The target was a cupin domain-containing protein from Chloroflexota.

Target sequence: MLRRLDPERELVTFDGSRIVEVLGRVATDNAAMSVARIVMPAGRGQPLRRNRFHEVLIVVEGSCEVALPTGTLVLRPNDVLELPALTLYAECGGANGCVAWAICTPAFSRDLVEFLA

Starting antibody Fv, numbered sequentially along each chain: VH: EVQLQESGPSLVKPSQTLSLTCSVTGDFIRFMPLSWIRKFPGNKLEYMGYIGRYGSTDYHPSLKSRISITRDTSKNQYYLQLNSVTTEDTATYYCASAYFFVWGAGTTVTVSS VL: DIVLTQSPATLSVTPGDSVSLSCRASQSVNDFLHWYQQKSHESPRLLIKYAKFPQSGIPSRFSGSGSGTDFTLSINSVETEDFGMYFCQQNSKLPPTFGGGTKLEIK

The two are predicted to dock like this:
């Protein structure tokens, strides 16, 4: 089944990040998996956190910086980062911002996120 | 764990510049965007501004002409300057993580002659 | 600016009572509404994020509900350590704003 970005479903956070869920609990009533497109302005992104889902980040445009216990990574277009459940991390758009896809299993839900900062 | 602590003078005279420091300790602190908030007498909270990972800032429109937020990542410190203070700037000042999920202890600043 | 109006301003209760605190936004904030507790001599503590999801370590007697413009924080069977100030906060649009607070005090 084809899924398309719906601009009417776009959420804008106060830091200017834009998020569109195309598959998941809200968009398609699917608890097994979610897929969202995320646009992060330079130096802006989600806080330090730990999730009870497995996440895959795929960068399509720009770059994304990801802080992990093992060090900081810079993701470039076509890089794929796997973030197993309970991995402590934070991320932000690189110097020119970032467009990325996030895939979560099970599907993203706010109750599955623990913020540490 | 991330911990935040504000420091600076407790008394500032009108027309002077209020300068505060937020010291950050804990894991992942190089990556952390930071906000400043103040609480007035009477418990009103006001967002003051935000500084991002690469030093870009956002300021509350009412403060934009006299506020400056900067940082020194080598010292894990963030700085607030508020110019030309009046008695109406008397408040408890907090630094917090950018989404306000973790707050410092706060420091009370009185502006009087 | 989005105005958050909290009611009541003060709520006097006996330990064991169940209470509800209201926060109303002047325009929709979707679910970008968060609840904080601040006791005397302490920094604000996050209780409920995104309207209804408790932060880790928060007692189960705290719960949140609502979306859009109308939000409620509920405390089932108030305990003595719960007395203090409660604030709602939105970060849907710049500038982020806070409610005026509700003081929960012993009757």
């Amino acid at each position: 089944m084809l899924r398309r970005l719906d601009p009417e479903r776009e959420l804008v956070t106060f830091d200017g990040s834009r998020i569109v869920e195309v598959l998941g609990r809200v968009a398609t009533d699917n608890a097994a998996m979610s897929v969202a497109r995320i646009v992060m302005p330079a130096g802006r992104g989600q806080p330090l956190r730990r999730n009870r889902f497995h996440e895959v980040l795929i960068v399509v445009e720009g770059s994304c910086e990801v802080a992990l216990p093992t060090g900081t990574l810079v993701l470039r277009p076509n890089d794929v980062l796997e973030l197993p459940a309970l991995t402590l991390y934070a991320e932000c758009g690189g110097a020119n911002g970032c467009v990325a896809w996030a895939i979560c299993t099970p599907a993203f839900s706010r109750d599955l996120v623990e913020f540490l900062a | 764990e991330v911990q935040l602590q504000e420091s600076g003078p407790s008394l500032v005279k009108p027309s002077q510049t209020l300068s505060l420091t937020c010291s950050v300790t804990g894991d992942f602190i190089r990556f952390m965007p930071l906000s400043w908030i103040r609480k007035f007498p009477g418990n009103k909270l006001e967002y003051m501004g935000y500084i991002g990972r690469y030093g870009s800032t956002d300021y509350h429109p009412s403060l934009k002409s006299r506020i400056s937020i900067t940082r020194d990542t080598s010292k894990n410190q963030y700085y607030l300057q508020l110019n030309s203070v009046t008695t109406e700037d008397t408040a408890t000042y907090y630094c917090a993580s950018a989404y306000f999920f973790v707050w410092g202890a706060g420091t009370t600043v009185t502006v009087s002659s | 600016d989005i105005v958050l109006t909290q009611s009541p301003a003060t709520l006097s209760v006996t330990p064991g009572d169940s209470v509800s605190l209201s926060c109303r936004a002047s325009q929709s904030v979707n679910d970008f509404l968060h609840w904080y507790q601040q006791k005397s001599h302490e920094s604000p503590r996050l209780l409920i994020k995104y309207a209804k999801f408790p932060q880790s370590g928060i007692p189960s007697r705290f719960s949140g509900s609502g979306s859009g413009t109308d939000f409620t924080l509920s405390i089932n069977s108030v305990e003595t350590e719960d007395f203090g100030m409660y604030f709602c906060q939105q970060n849907s649009k710049l500038p982020p704003t806070f409610g005026g607070g509700t003081k929960l005090e012993i009757k």

All structures and binding effects described here were predicted by computation, not measured in the laboratory.

The first mutant, light N91->M, replaced a CDR-L3 asparagine that lay against target F14 and shared a backbone hydrogen bond with it. Predicted affinity was essentially unchanged. Methionine kept the contact without the bond, and heavy Y47 also reached F14, so added nonpolar contact may have offset the loss.

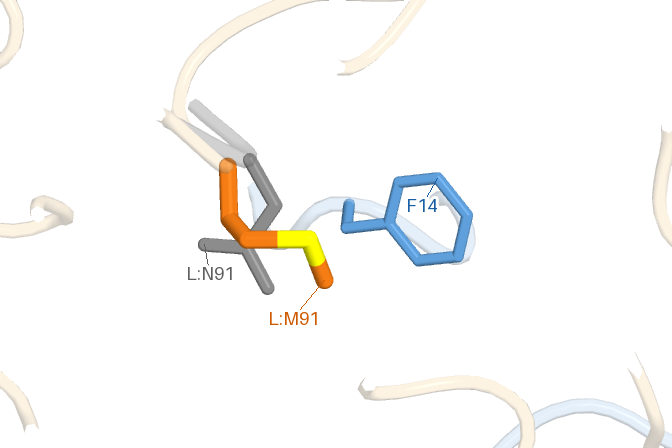
Light N91->M beside target F14, with the old side chain gray, the new one orange and target residues blue. Dashes in these pictures mark polar contacts in a single prediction; a bond that most other predictions lack is treated as absent in the text.

In heavy D27->V/R53->I, the CDR-H1 aspartate had grazed target L48, while the CDR-H2 arginine had contacted target G43 and C92 and formed a salt bridge with E65. Predicted affinity decreased. Valine settled against L48, but heavy F28 lost target L48, A67 and L68, and isoleucine could not preserve the salt bridge. Either loss could have been responsible.

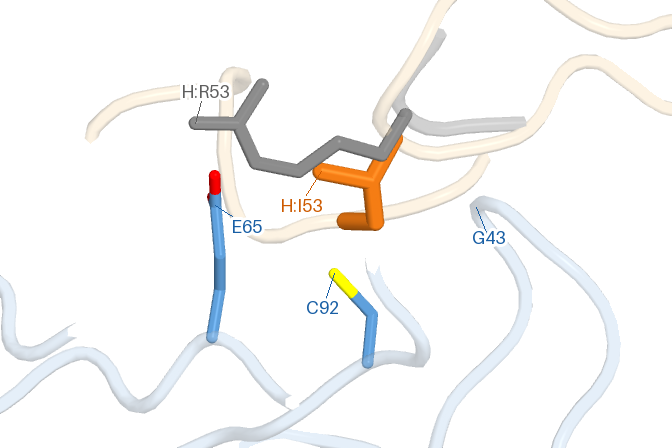
Heavy R53->I with target G43, E65 and C92.

Heavy Y99->S, in CDR-H3, was combined with light D31->T, in CDR-L1. The tyrosine had touched target F14, D15 and P47 and hydrogen-bonded to D15 and Q46; the aspartate had paired with target R110. A large decrease in predicted affinity followed, and no reliable binding mode emerged. A well-connected ring and a salt bridge had been removed together, so their contributions could not be separated.

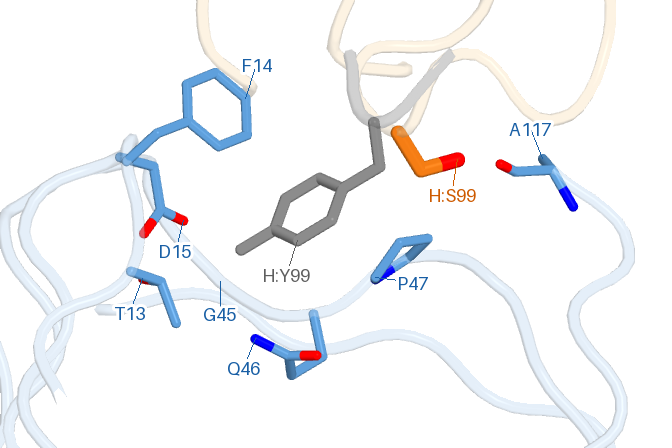
Heavy Y99->S, superposed on the working design, near target F14, D15, Q46 and P47.

Light L94->R altered another CDR-L3 neighbor of target F14. Predicted affinity held steady. Arginine hydrogen-bonded to the F14 backbone and heavy Y47 gained contact with F14, but the new positive charge lay near target R44, perhaps cancelling any benefit.

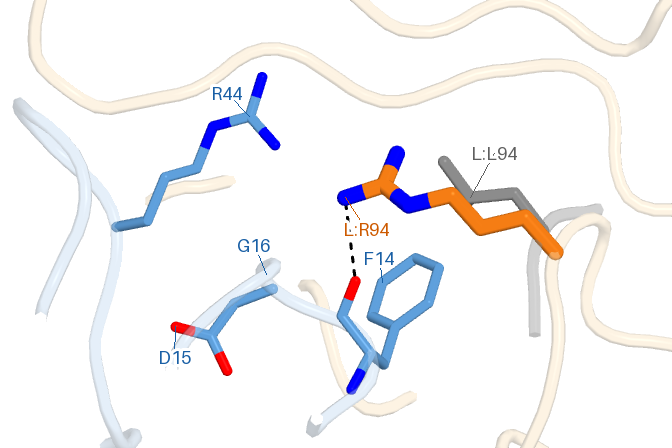
Light L94->R with target F14, D15 and R44.

Heavy G55->D added a charge at a CDR-H2 position with no persistent target contact. There was no appreciable change in predicted affinity. The aspartate likewise stayed clear of the target, which probably explained the tolerance, although heavy Y54 lost some contact with target E65.

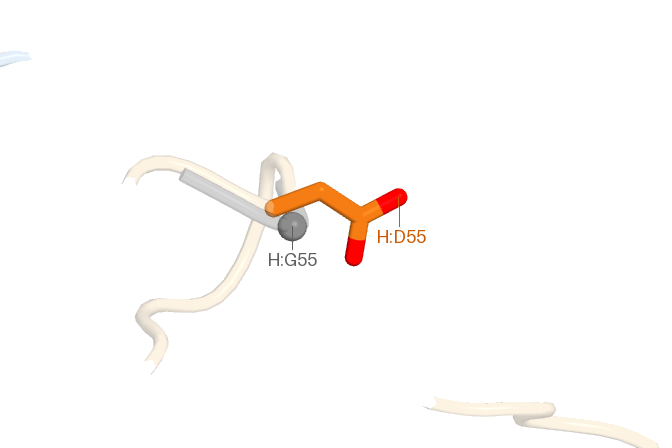
Heavy G55->D, with no target residue close enough to be drawn.

Heavy Y50->H/S97->H replaced a tyrosine resting against target R44 and a CDR-H3 serine hydrogen-bonded to the backbone of target A117. Predicted affinity decreased sharply. Heavy H50 touched target F14 and hydrogen-bonded to R44, and CDR-H1 gained contacts, but heavy H97 no longer engaged the target. Losing the hold on the target's C-terminal end was a plausible cause, though neither substitution was tested alone.

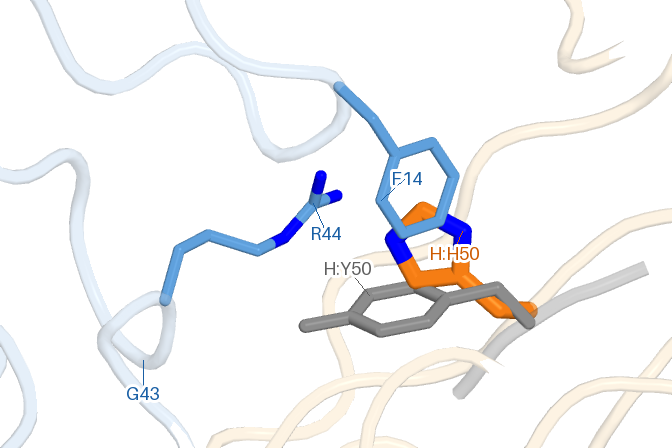
Heavy Y50->H with target F14, G43 and R44.

Heavy Y54->T shortened a CDR-H2 side chain that had covered target A42, G43, G94 and A95 and hydrogen-bonded to E65. The result was a decrease in predicted affinity. Threonine reached only G43, and the neighboring bond from heavy S56 to target R44 disappeared. These small loop residues apparently needed a broad ring to cover them.

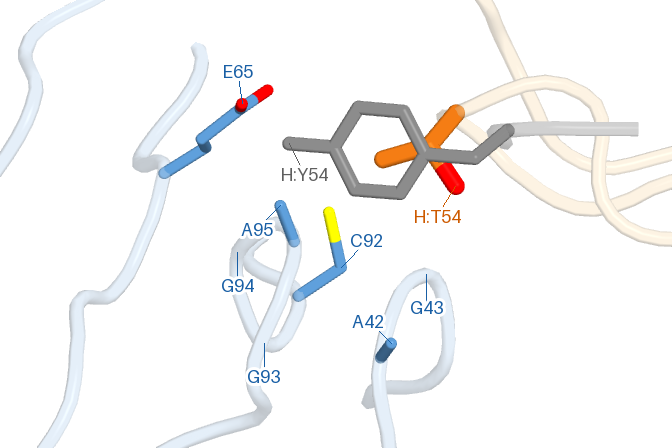
Heavy Y54->T with target A42, G43, E65, G94 and A95.

Light D31->E/F53->P changed the salt-bridge partner of target R110 and a CDR-L2 phenylalanine lying against target R110 and D111. Predicted affinity decreased greatly, and the complex could not be modelled with confidence. Glutamate's extra length may have misplaced the charge, or proline may have distorted the loop.

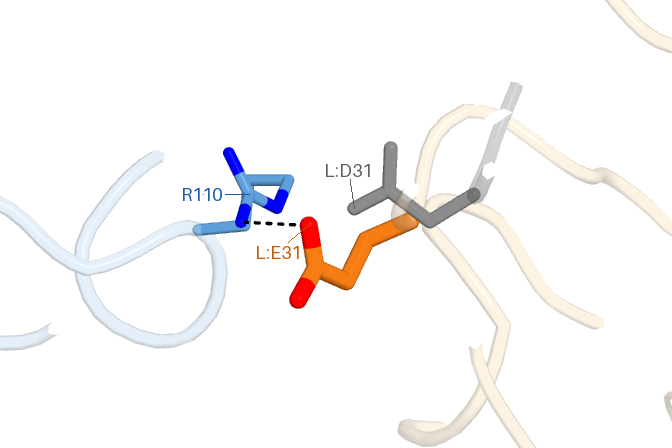
Light D31->E beside target R110.

Light Y50->R concerned a CDR-L2 tyrosine that touched target R110 and F115. This mutant showed a steep decrease in predicted affinity and had no dependable placement on the target. Arginine presumably removed useful aromatic packing while bringing a like charge close to R110.

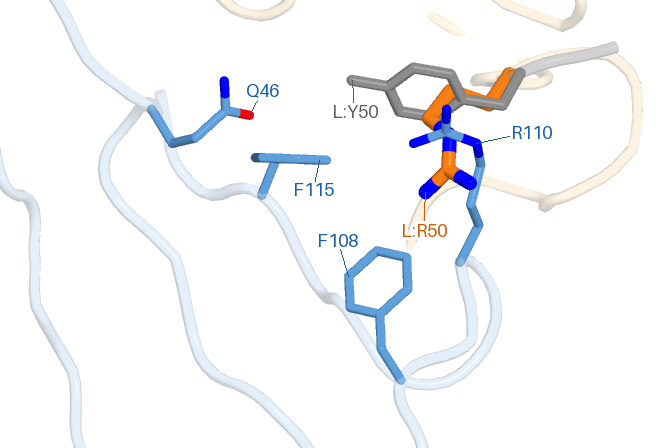
Light Y50->R, superposed on the working design, near target R110 and F115.

Light N91->L returned to the asparagine that touched and hydrogen-bonded to target F14. Predicted affinity increased, and this mutant became the working design. Like methionine, leucine kept the contact without the backbone bond, so the contacts did not explain their different outcomes. Its compact, branched side chain may have fitted the phenyl ring better.

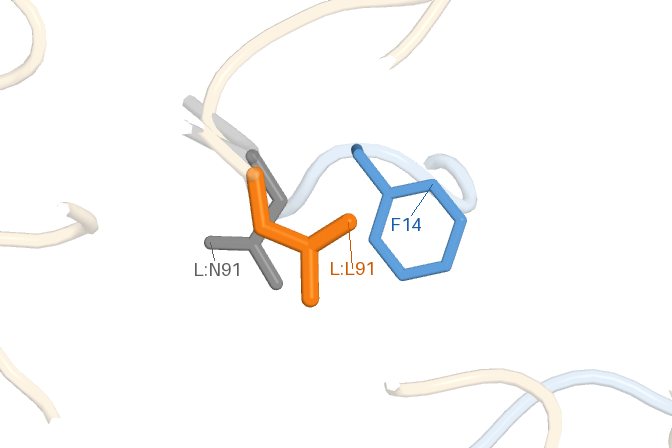
Light N91->L beside target F14.

Heavy Y99->D changed, on its own, the tyrosine lying among target F14, D15, Q46 and P47. The decrease in predicted affinity was large, and no credible complex was obtained. Aspartate may have been repelled by D15, but loss of the ring and its hydrogen bonding would also account for the earlier mutant with serine here.

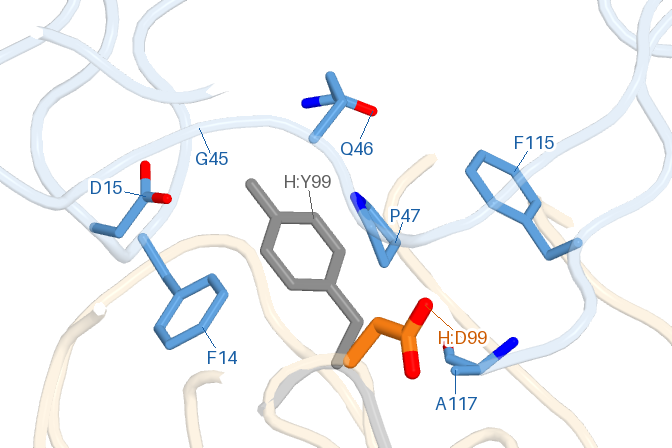
Heavy Y99->D, superposed on the working design, near target F14, D15, Q46 and P47.

Heavy R30->P/G52->A replaced a CDR-H1 arginine with no lasting target contact and a CDR-H2 glycine that only brushed target G43. Predicted affinity increased, and both substitutions joined light L91 in the working design. Proline nestled against target L48 and A90, and alanine met target R44. Both added nonpolar contact and may have stiffened their loops, but neither could be credited individually.

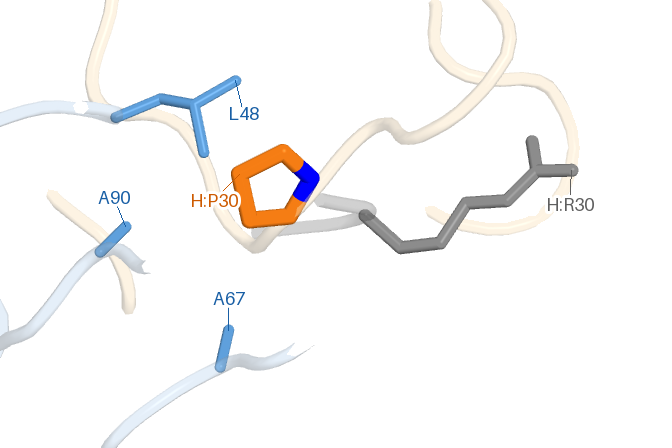
Heavy R30->P, with the two binders superposed, near target L48, A67 and A90.

Heavy S56->V removed a CDR-H2 hydroxyl that had hydrogen-bonded to target R44. Predicted affinity stayed about level, and the serine was retained. Valine leaned against R44, while heavy Y54 gained a bond to the target A95 backbone, heavy R53 lost its hold on target G43, and heavy Y99 lost its bond to target D15. The gains and losses seemed to balance.

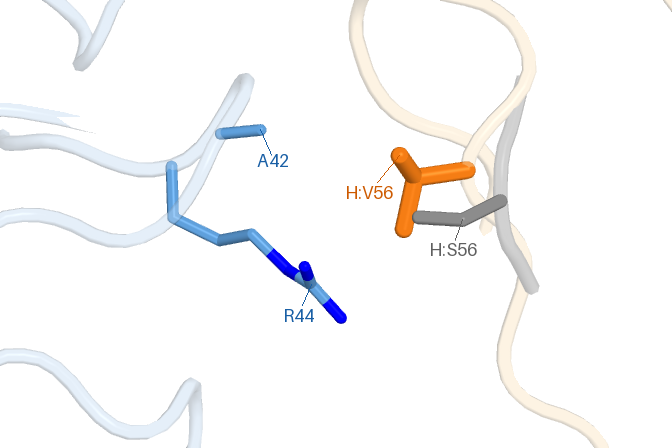
Heavy S56->V with target A42 and R44.

Heavy Y54->W/A98->I enlarged the ring that covered target A42, G43, G94 and A95 and bonded to E65, along with a CDR-H3 alanine at the edge of target F14. Predicted affinity neither increased nor decreased appreciably, and the pair was not kept. Tryptophan covered the same patch and bonded to the target G93 backbone instead. Isoleucine reached F14, but contacts slipped elsewhere. Unlike threonine, another large ring appeared acceptable at heavy position 54.

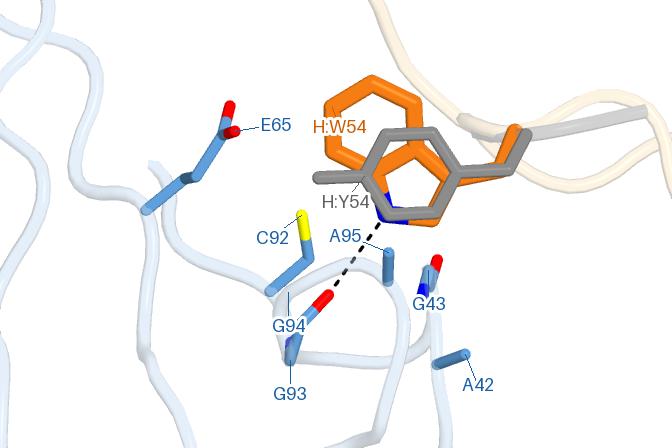
Heavy Y54->W with target A42, G43, E65, G93, G94 and A95.

Light F53->I exchanged the ring beside target R110 and D111 for an aliphatic group. Predicted affinity was much the same, so the working design stood. Isoleucine touched both residues, suggesting that nonpolar bulk sufficed here.

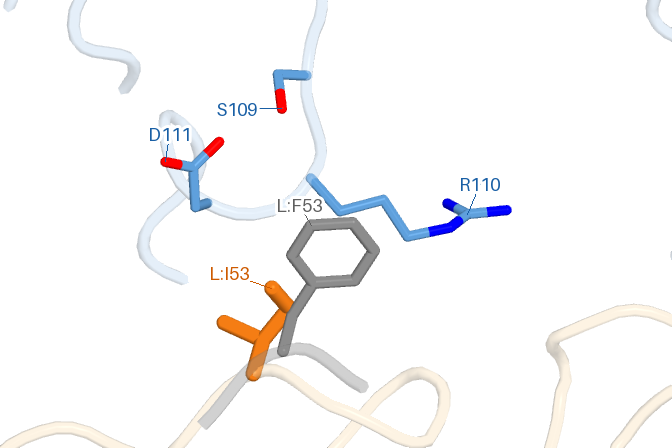
Light F53->I with target S109, R110 and D111.

Heavy M32->I altered a CDR-H1 methionine that scarcely reached target A117. Little happened to predicted affinity, and this substitution was also set aside. Isoleucine made no sustained target contact, consistent with a peripheral position.

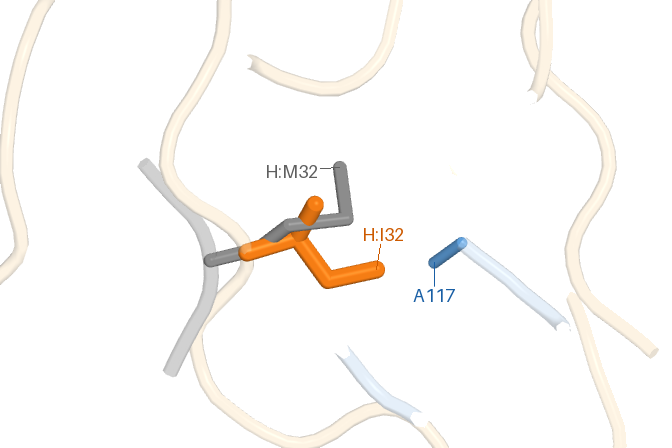
Heavy M32->I near target A117.

The best design overall carried light N91->L and heavy R30->P/G52->A, which together gave a large increase in predicted affinity over the start. Its interface was confidently modelled, and in this model the backbones of light L91 and S92 both hydrogen-bonded to target F14.

Final sequence: VH: EVQLQESGPSLVKPSQTLSLTCSVTGDFIPFMPLSWIRKFPGNKLEYMGYIARYGSTDYHPSLKSRISITRDTSKNQYYLQLNSVTTEDTATYYCASAYFFVWGAGTTVTVSS VL: DIVLTQSPATLSVTPGDSVSLSCRASQSVNDFLHWYQQKSHESPRLLIKYAKFPQSGIPSRFSGSGSGTDFTLSINSVETEDFGMYFCQQLSKLPPTFGGGTKLEIK

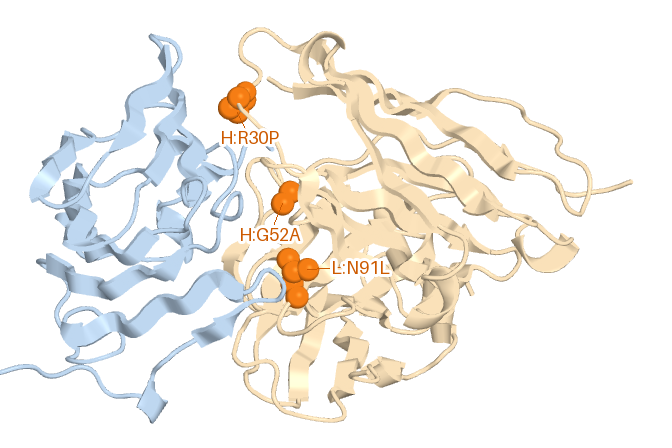
The whole final complex, with the target pale blue, the binder pale orange and side chains differing from the start shown as orange spheres.

Taken together, the predictions favored nonpolar surroundings for target F14, notably leucine at light 91, with tyrosine at heavy 99 spanning target F14, D15 and P47. They favored a large aromatic at heavy 54 over the target loops at G43 and G94, and the pairing of proline at heavy 30 with alanine at heavy 52. Around target R110 they favored tyrosine at light 50 and accepted either phenylalanine or isoleucine at light 53. The best model also kept heavy F28 and F31 against the target strands around A67 and A90.

Less certainly, because they were changed only in combination, the predictions supported keeping the salt bridges from heavy R53 to target E65 and from light D31 to target R110, and the bond from heavy S97 to target A117. They argued against small replacements for the rings at heavy 54 and 99, and against placing like charges beside target D15 or R110.